Side-chain changes in a minibinder against a carbon-phosphorus lyase complex subunit

The target was a subunit of the carbon-phosphorus lyase complex.

Target sequence: MALQAGFDQPIEQSQQAFRLILKALSEPGQTVTLPGGPAWGALNAASTAVLLTLADRETPLQLAAALKSEQVLTNIRFHTGAPLATHHAEIVLALFDAQLQAADLQALPHGSEISPELSASVVVQITALEGGPKRRLSGPGLEKPREISPQLPIALWDYLLERPQRFPLGLDIMLTCGERLLAIPRTTRVEEC

Starting binder sequence: MKELIEFLKDYNEKNPSKKVEVIIEVLEEILGDEEKEYILEDAAIKFLSDKGLSPEVRSIYNK

Predicted structure:
Amino acid sequence: MALQAGFDQPIEQSQQAFRLILKALSEPGQTVTLPGGPAWGALNAASTAVLLTLADRETPLQLAAALKSEQVLTNIRFHTGAPLATHHAEIVLALFDAQLQAADLQALPHGSEISPELSASVVVQITALEGGPKRRLSGPGLEKPREISPQLPIALWDYLLERPQRFPLGLDIMLTCGERLLAIPRTTRVEEC
Amino acid sequence: MKELIEFLKDYNEKNPSKKVEVIIEVLEEILGDEEKEYILEDAAIKFLSDKGLSPEVRSIYNK
């Protein structure tokens, strides 16, 4: 059983991380750098920081198979207390990597008209925030369209370009790479350039 | 937005929470920016669900 560290200053660093996550959501496509901290197992530092900041015993999780090692699960349990979801409908926070498939997204809760906030927040850890195809973001929080070019799995680009549910339903996406995070909430329109 | 901020301040006085405090601070910083208010109200509702406050907050804003 290999316990790893959490934040060196848990209260201060989780508050800083939360402020930065909220900033990223309010300014879609804007990259933020989360406070330096551990990278548990196959999780990058930003994904680990999201867990340390957002997850607790009331946050049922889903993890992609490649991230779901004993080391990662032990540290999640110890530092956050967050359980693994037993039903797809209860998933609050889901974590995937570059092997994400369309079925993974389809299975998540996308919210309802009455309770759109019950949709999952989805962390997708990727290899690069640049170097992929250029896409244009527009919608709330963007006075002018913003271009991004992360290297995403094809299934995620397909989802973002052709969202199956109309707003206010849908998933809120956070992309992580190293210590950096970029958000594409369900309010954000994604178009081919 | 102002109703959400006042609700959260009242909650935080009675049930101190650093997470709620950060939400209040960010909402106050962007007060008056309609597009950011919309996104951040939605995010606040979503992140407050793990405090059991989502039904109460939603009743303030009708969905």

Every structure and verdict on binding here was predicted by computer, and none was measured.

The first mutant carried E35→D + K46→M, and it was inferior by the score to the starting binder, our template until something surpassed it. The binder's E35 had rested on target P140 and hydrogen-bonded to the backbone of G141. Its K46 had formed a salt bridge with target D172 and hydrogen bonds with S119, A120 and S121. Methionine has lysine's reach but lacks its charged tip, a plausible cost, although the mutant could not be placed reliably enough to tell.

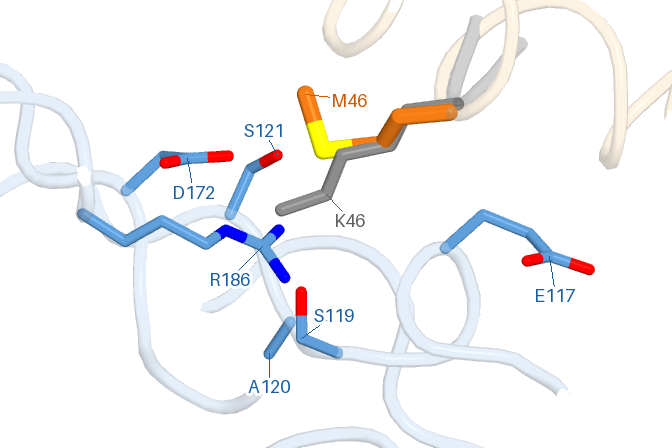
The binder's K46→M near target E117, S119, A120, S121, D172 and R186, with the old side chain gray, the new one orange and target residues blue. Each close-up shows one of several predicted models, with close polar atoms joined by dashes; the text follows the consensus of the predictions, so the two can differ.

With E25→Q + E29→V, the model made the binder far less likely to bind. Both glutamates, on the binder's second helix, had formed salt bridges with target R19. Neither glutamine nor valine carries a charge, and no dependable pose emerged. I would infer that R19 needed at least one acidic partner.

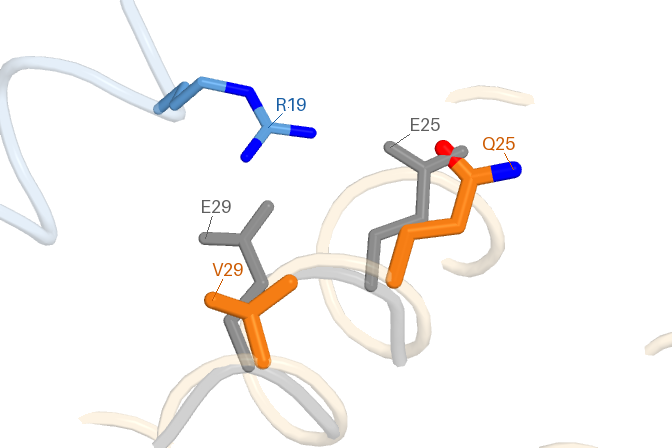
E25→Q + E29→V beside target R19, with the mutant laid onto the earlier pose.

I39→W + R58→H gave a large predicted loss. I39, on the binder's third helix, had sat against target S26 and P140, while R58, on the fourth, had paired with target E117. Tryptophan may have been too bulky, and histidine is too short and usually too neutral to replace arginine. With the pose uncertain, either could have been responsible.

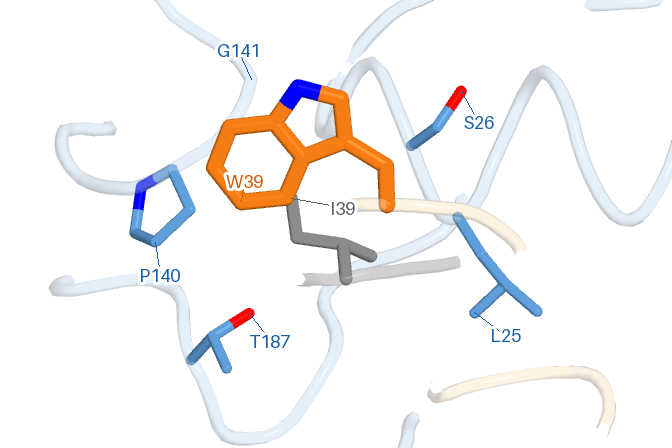
I39→W among target L25, S26, P140, G141 and T187.

The calculation strongly disfavored K18→L + I39→T. The binder's K18 had leaned on target Q15, and leucine removed its charge. Threonine put a hydroxyl where I39 had offered only hydrocarbon to target S26 and P140. Burying a polar group without a partner is costly, but this remained a guess, since the model again settled on no clear arrangement.

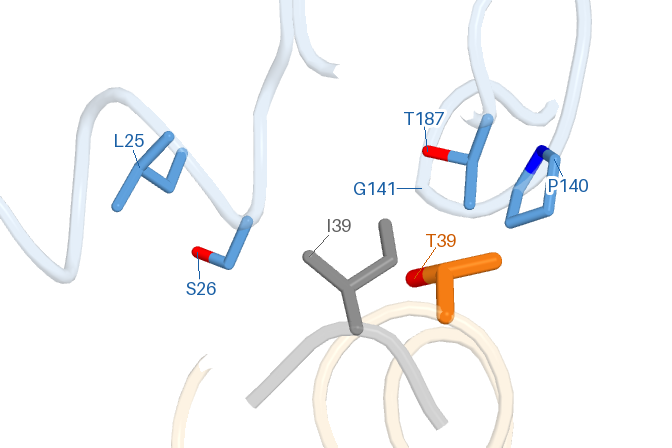
I39→T near target L25, S26, P140, G141 and T187, with the mutant superimposed on the earlier pose.

E35→S + I39→A was superior by the score and became the template. S35 gave up the glutamate's contact with target P140, but its backbone hydrogen-bonded to that of G141. A39 still touched target S26 and P140 with just a methyl group, and the binder's A43 now met target L25. The smaller side chains may have let the third helix settle closer, though neither change could be credited alone.

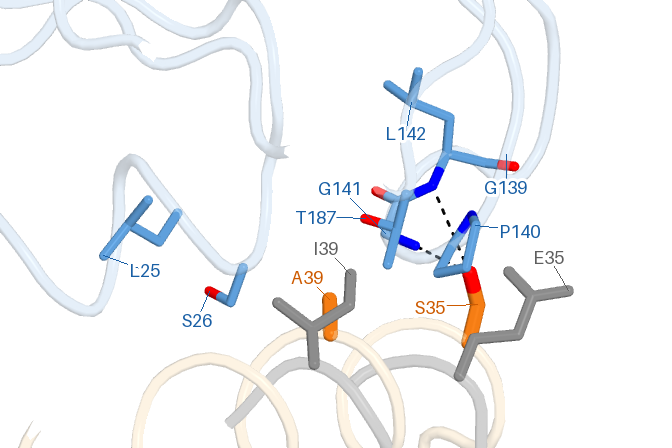
E35→S + I39→A among target L25, S26, G139, P140, G141, L142 and T187.

A large predicted loss followed I45→V + K46→N. V45 touched target E117 just as isoleucine had. N46 kept contact with E117 and one hydrogen bond to S119, but lost the lysine's salt bridge to D172 and its bonds to S121 and the backbone of S119 and A120. The binder's D42 also parted from target R186. Asparagine was probably too short and too neutral to hold this network together.

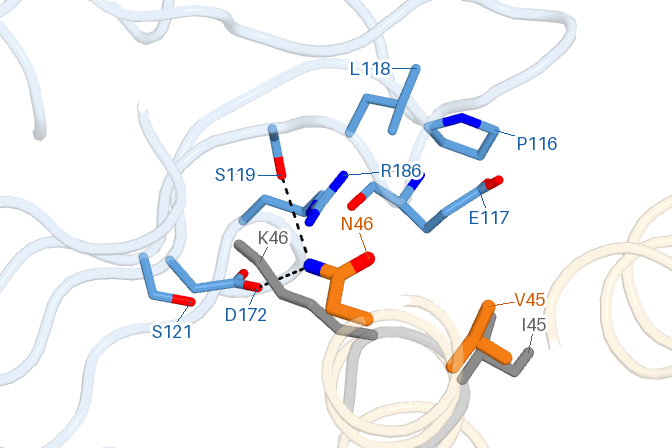
I45→V + K46→N near target P116, E117, L118, S119, S121, D172 and R186.

The mutant D33→N + A39→V was less likely to bind, by the model. D33, in a binder loop, had been close to the like charge of target E143, whereas asparagine made no lasting contact. V39 touched the same S26 and P140 as alanine. Removing a repulsion ought to help, so I suspected the branched valine of crowding its site, although the contacts showed no such penalty.

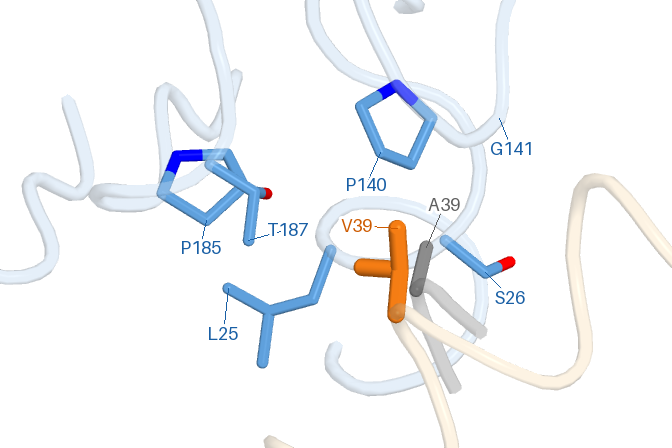
A39→V among target L25, S26, P140, G141, P185 and T187.

K36→R + A43→L was disfavored by the calculation. Arginine preserved the lysine's salt bridge to target E27, and leucine, like alanine, touched target L25. Nearby, however, the binder's Y38 lost contact with target F167. A larger residue at 43 may have propped the helix away from the surface, but the two changes were not tested separately.

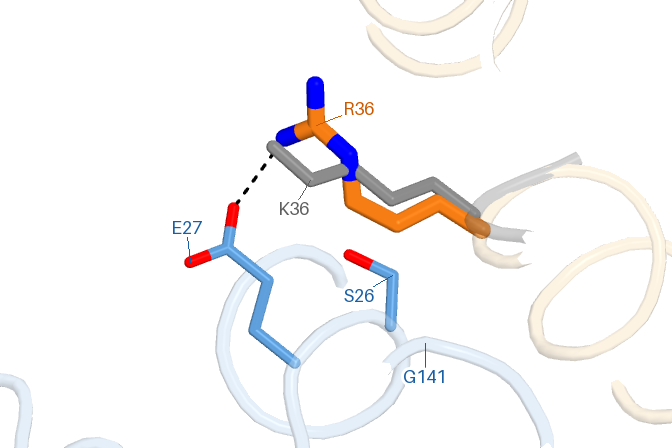
K36→R beside target S26, E27 and G141.

By the score, E29→D + A39→T was far inferior. D29 still paired with target R19, but T39 left P140 and only grazed S26 and G141. The whole binder shifted: its K19 and V22 came off target F18, with K19 moving to A55 and D56, and V22 to S14. Threonine at 39 had now featured in two large predicted losses, suggesting that a branched, polar residue fitted poorly there.

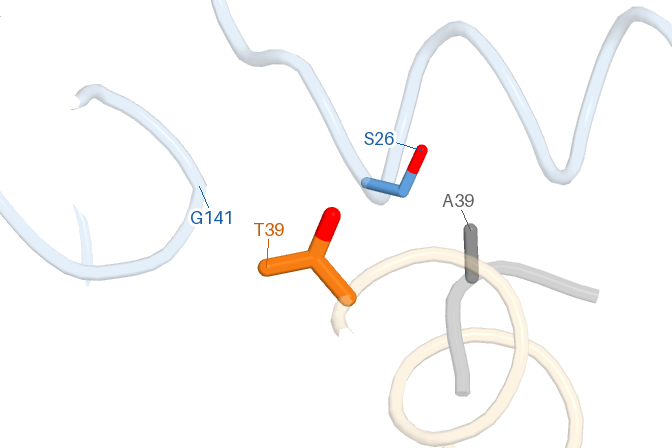
A39→T near target S26 and G141, with the old binder laid onto the new pose.

E13→S + Y38→E left the prediction essentially level, and the template stayed. Position 13, on the binder's first helix, had no stable contact with the target in either form. E38 kept the tyrosine's contact with target P140 but not with F167. Meanwhile, the binder's D42 picked up target T187, and its E29 let go of R19. Both the aromatic ring and that salt bridge appeared dispensable.

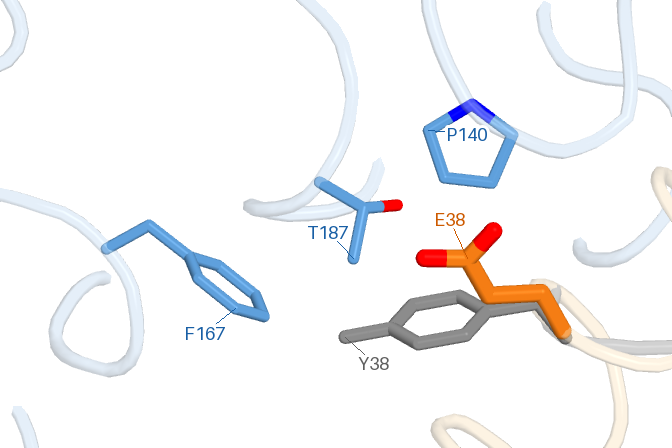
Y38→E near target P140, F167 and T187.

I45→V + F47→V produced a predicted loss. Once again, V45 retained its contact with target E117. The binder's F47, though, had filled a hydrophobic patch made of target F18, L22, L25 and L54, and valine reached only F18. Leaving those leucines uncovered was the likelier cause.

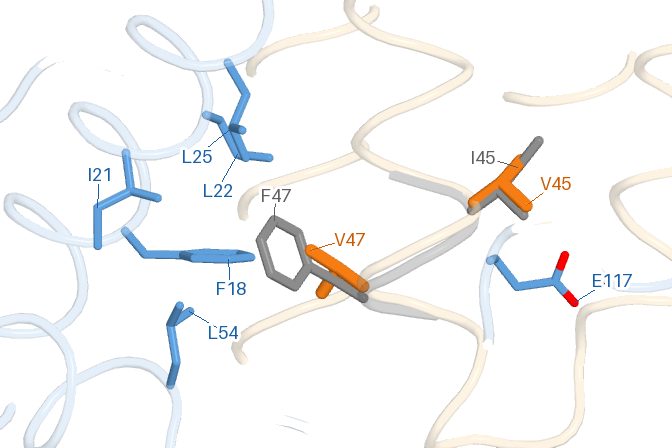
I45→V + F47→V with target F18, I21, L22, L25, L54 and E117.

The model judged V22→Y + D42→W much less likely to bind. The binder's V22 had nestled among target Q15, F18 and R19, and its D42 had formed a salt bridge with target R186. Two large rings replaced these compact residues, and no trustworthy pose was found. Crowding, the missing charge or both could have accounted for it.

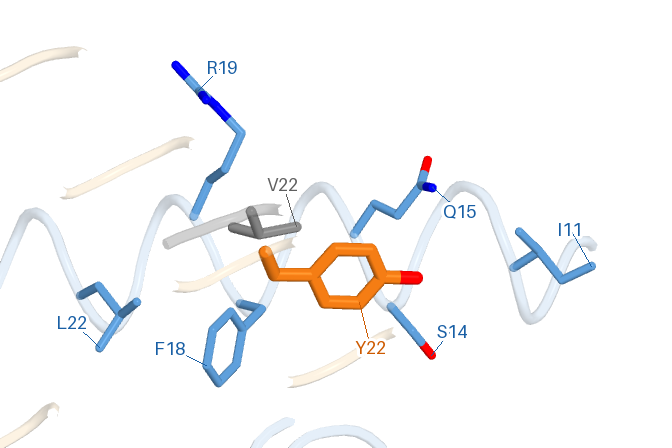
V22→Y among target I11, S14, Q15, F18, R19 and L22.

Y38→E + S54→G was neither favored nor disfavored, and was not kept. As before, E38 held target P140 without F167, and the binder's E29 lost its bridge to R19. On the fourth helix, glycine gave up the serine's hydrogen bond to target E117 and hardly reached that residue. The bond apparently contributed little.

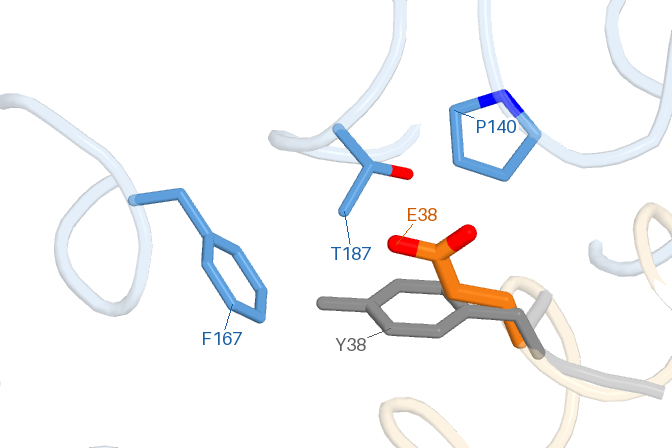
Y38→E alongside target P140, F167 and T187.

D33→N + E41→A brought a large predicted gain and became the template. N33 removed the negative charge near target E143, while position 41 had no persistent target contact before or after. The binder's K46 now also lay against target S119, and its R58 against P116, though Y38 left F167. Shedding two acids may have eased repulsion, and alanine may have steadied the third helix. Since D33→N had also appeared in the inferior mutant with A39→V, it did not guarantee a gain, and its share here was unresolved.

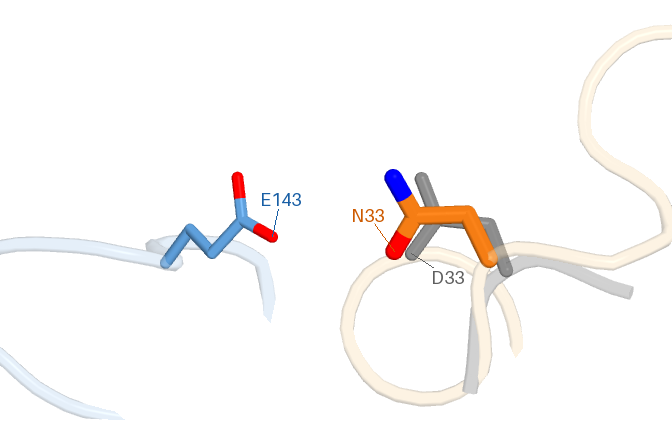
D33→N beside target E143.

Against this new template, E25→D + Y38→E was inferior by the score. The shorter D25 scarcely reached target R19, giving up the glutamate's salt bridge, while E38 touched target P140 as tyrosine had. Y38→E had twice been tolerated on the previous template, so the shortened acid at 25 was the stronger suspect.

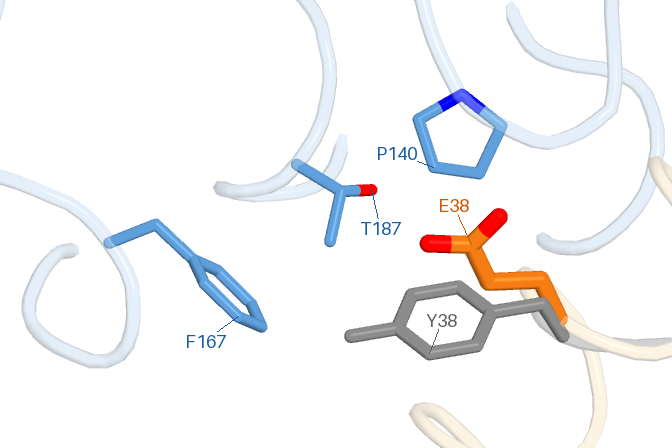
Y38→E with target P140, F167 and T187.

The calculation disfavored K18→Y + V26→M. Y18 lay against target S14 and Q15, where lysine had only brushed Q15, and M26 extended the valine's contact with target R19 to L22 and K23. Yet the binder's V22 lost target Q15, and its K36 lost the salt bridge to E27. The added bulk seemed to gain local contacts at the expense of existing ones.

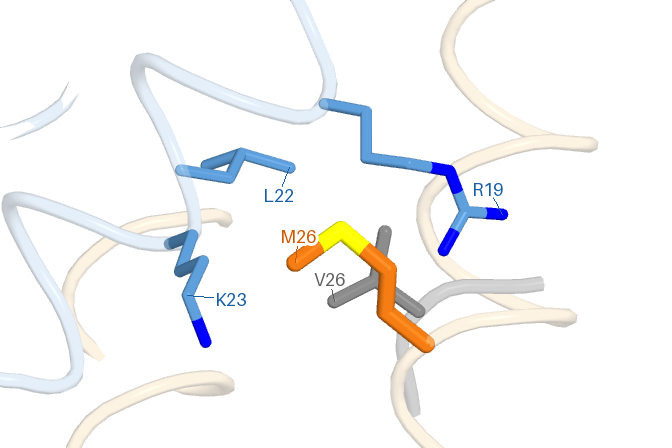
V26→M near target R19, L22 and K23.

Y38→L + D42→E made binding less likely in the model. L38 stayed on target P140, and E42 kept the aspartate's contacts with R186 and T187 while adding F167. Elsewhere, the binder's L40 slipped off target S26, and its K46 lay less closely against S119. The longer acid may have nudged the helix, but the contacts gave no clear explanation.

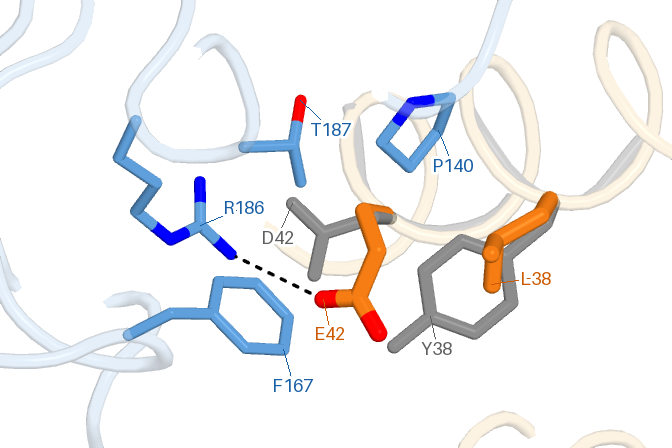
Y38→L + D42→E among target P140, F167, R186 and T187.

For L40→W + F47→L, the result was a predicted loss. L47 reached the same hydrophobic target residues as phenylalanine, and W40 added K23 and E27 to the leucine's L22 and S26. However, the binder's S35 lost its hydrogen bonding to target G141. Tryptophan may have wedged that end of the helix outward, or leucine may have filled the patch less completely.

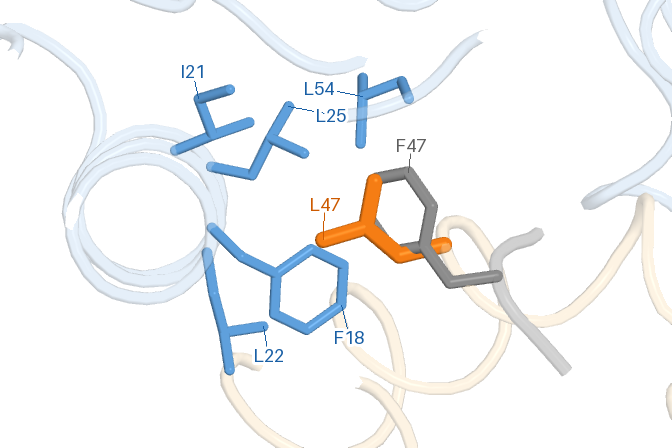
F47→L among target F18, I21, L22, L25 and L54.

The best design overall therefore carried E35→S + I39→A and D33→N + E41→A. It was far superior to the starting binder by the score, and its interface was predicted with confidence.

Final binder sequence: MKELIEFLKDYNEKNPSKKVEVIIEVLEEILGNESKEYALADAAIKFLSDKGLSPEVRSIYNK

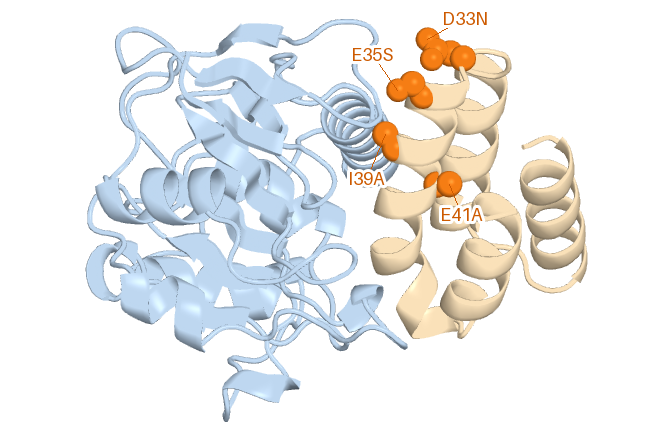
The whole final complex, with the target pale blue, the binder pale orange and the side chains that differ from the start as orange spheres.

So what did this target want? Because the changes came in pairs, each preference was an inference. The predictions favored a hydrophobic core, with the binder's F47 covering target F18, L22, L25 and L54, supported by the moderately sized V22, V26 and L40. Along the third helix they favored small residues: S35 by the backbone of target G141, A39 against S26 and P140, and A43 against L25. Around these, they favored charges of the right length, with the binder's E25 reaching target R19, K36 meeting E27, D42 meeting R186, R58 meeting E117, and K46 tying D172 to the backbone of S119 and A120.

The predictions also favored neutral residues at binder positions 33 and 41, taken together, and tolerated substitutions at 13, 38 and 54. They argued against anything bulkier or more polar than alanine at 39, against shrinking F47, against shortening or neutralizing E25 or K46, and against adding large side chains merely to touch more of the target.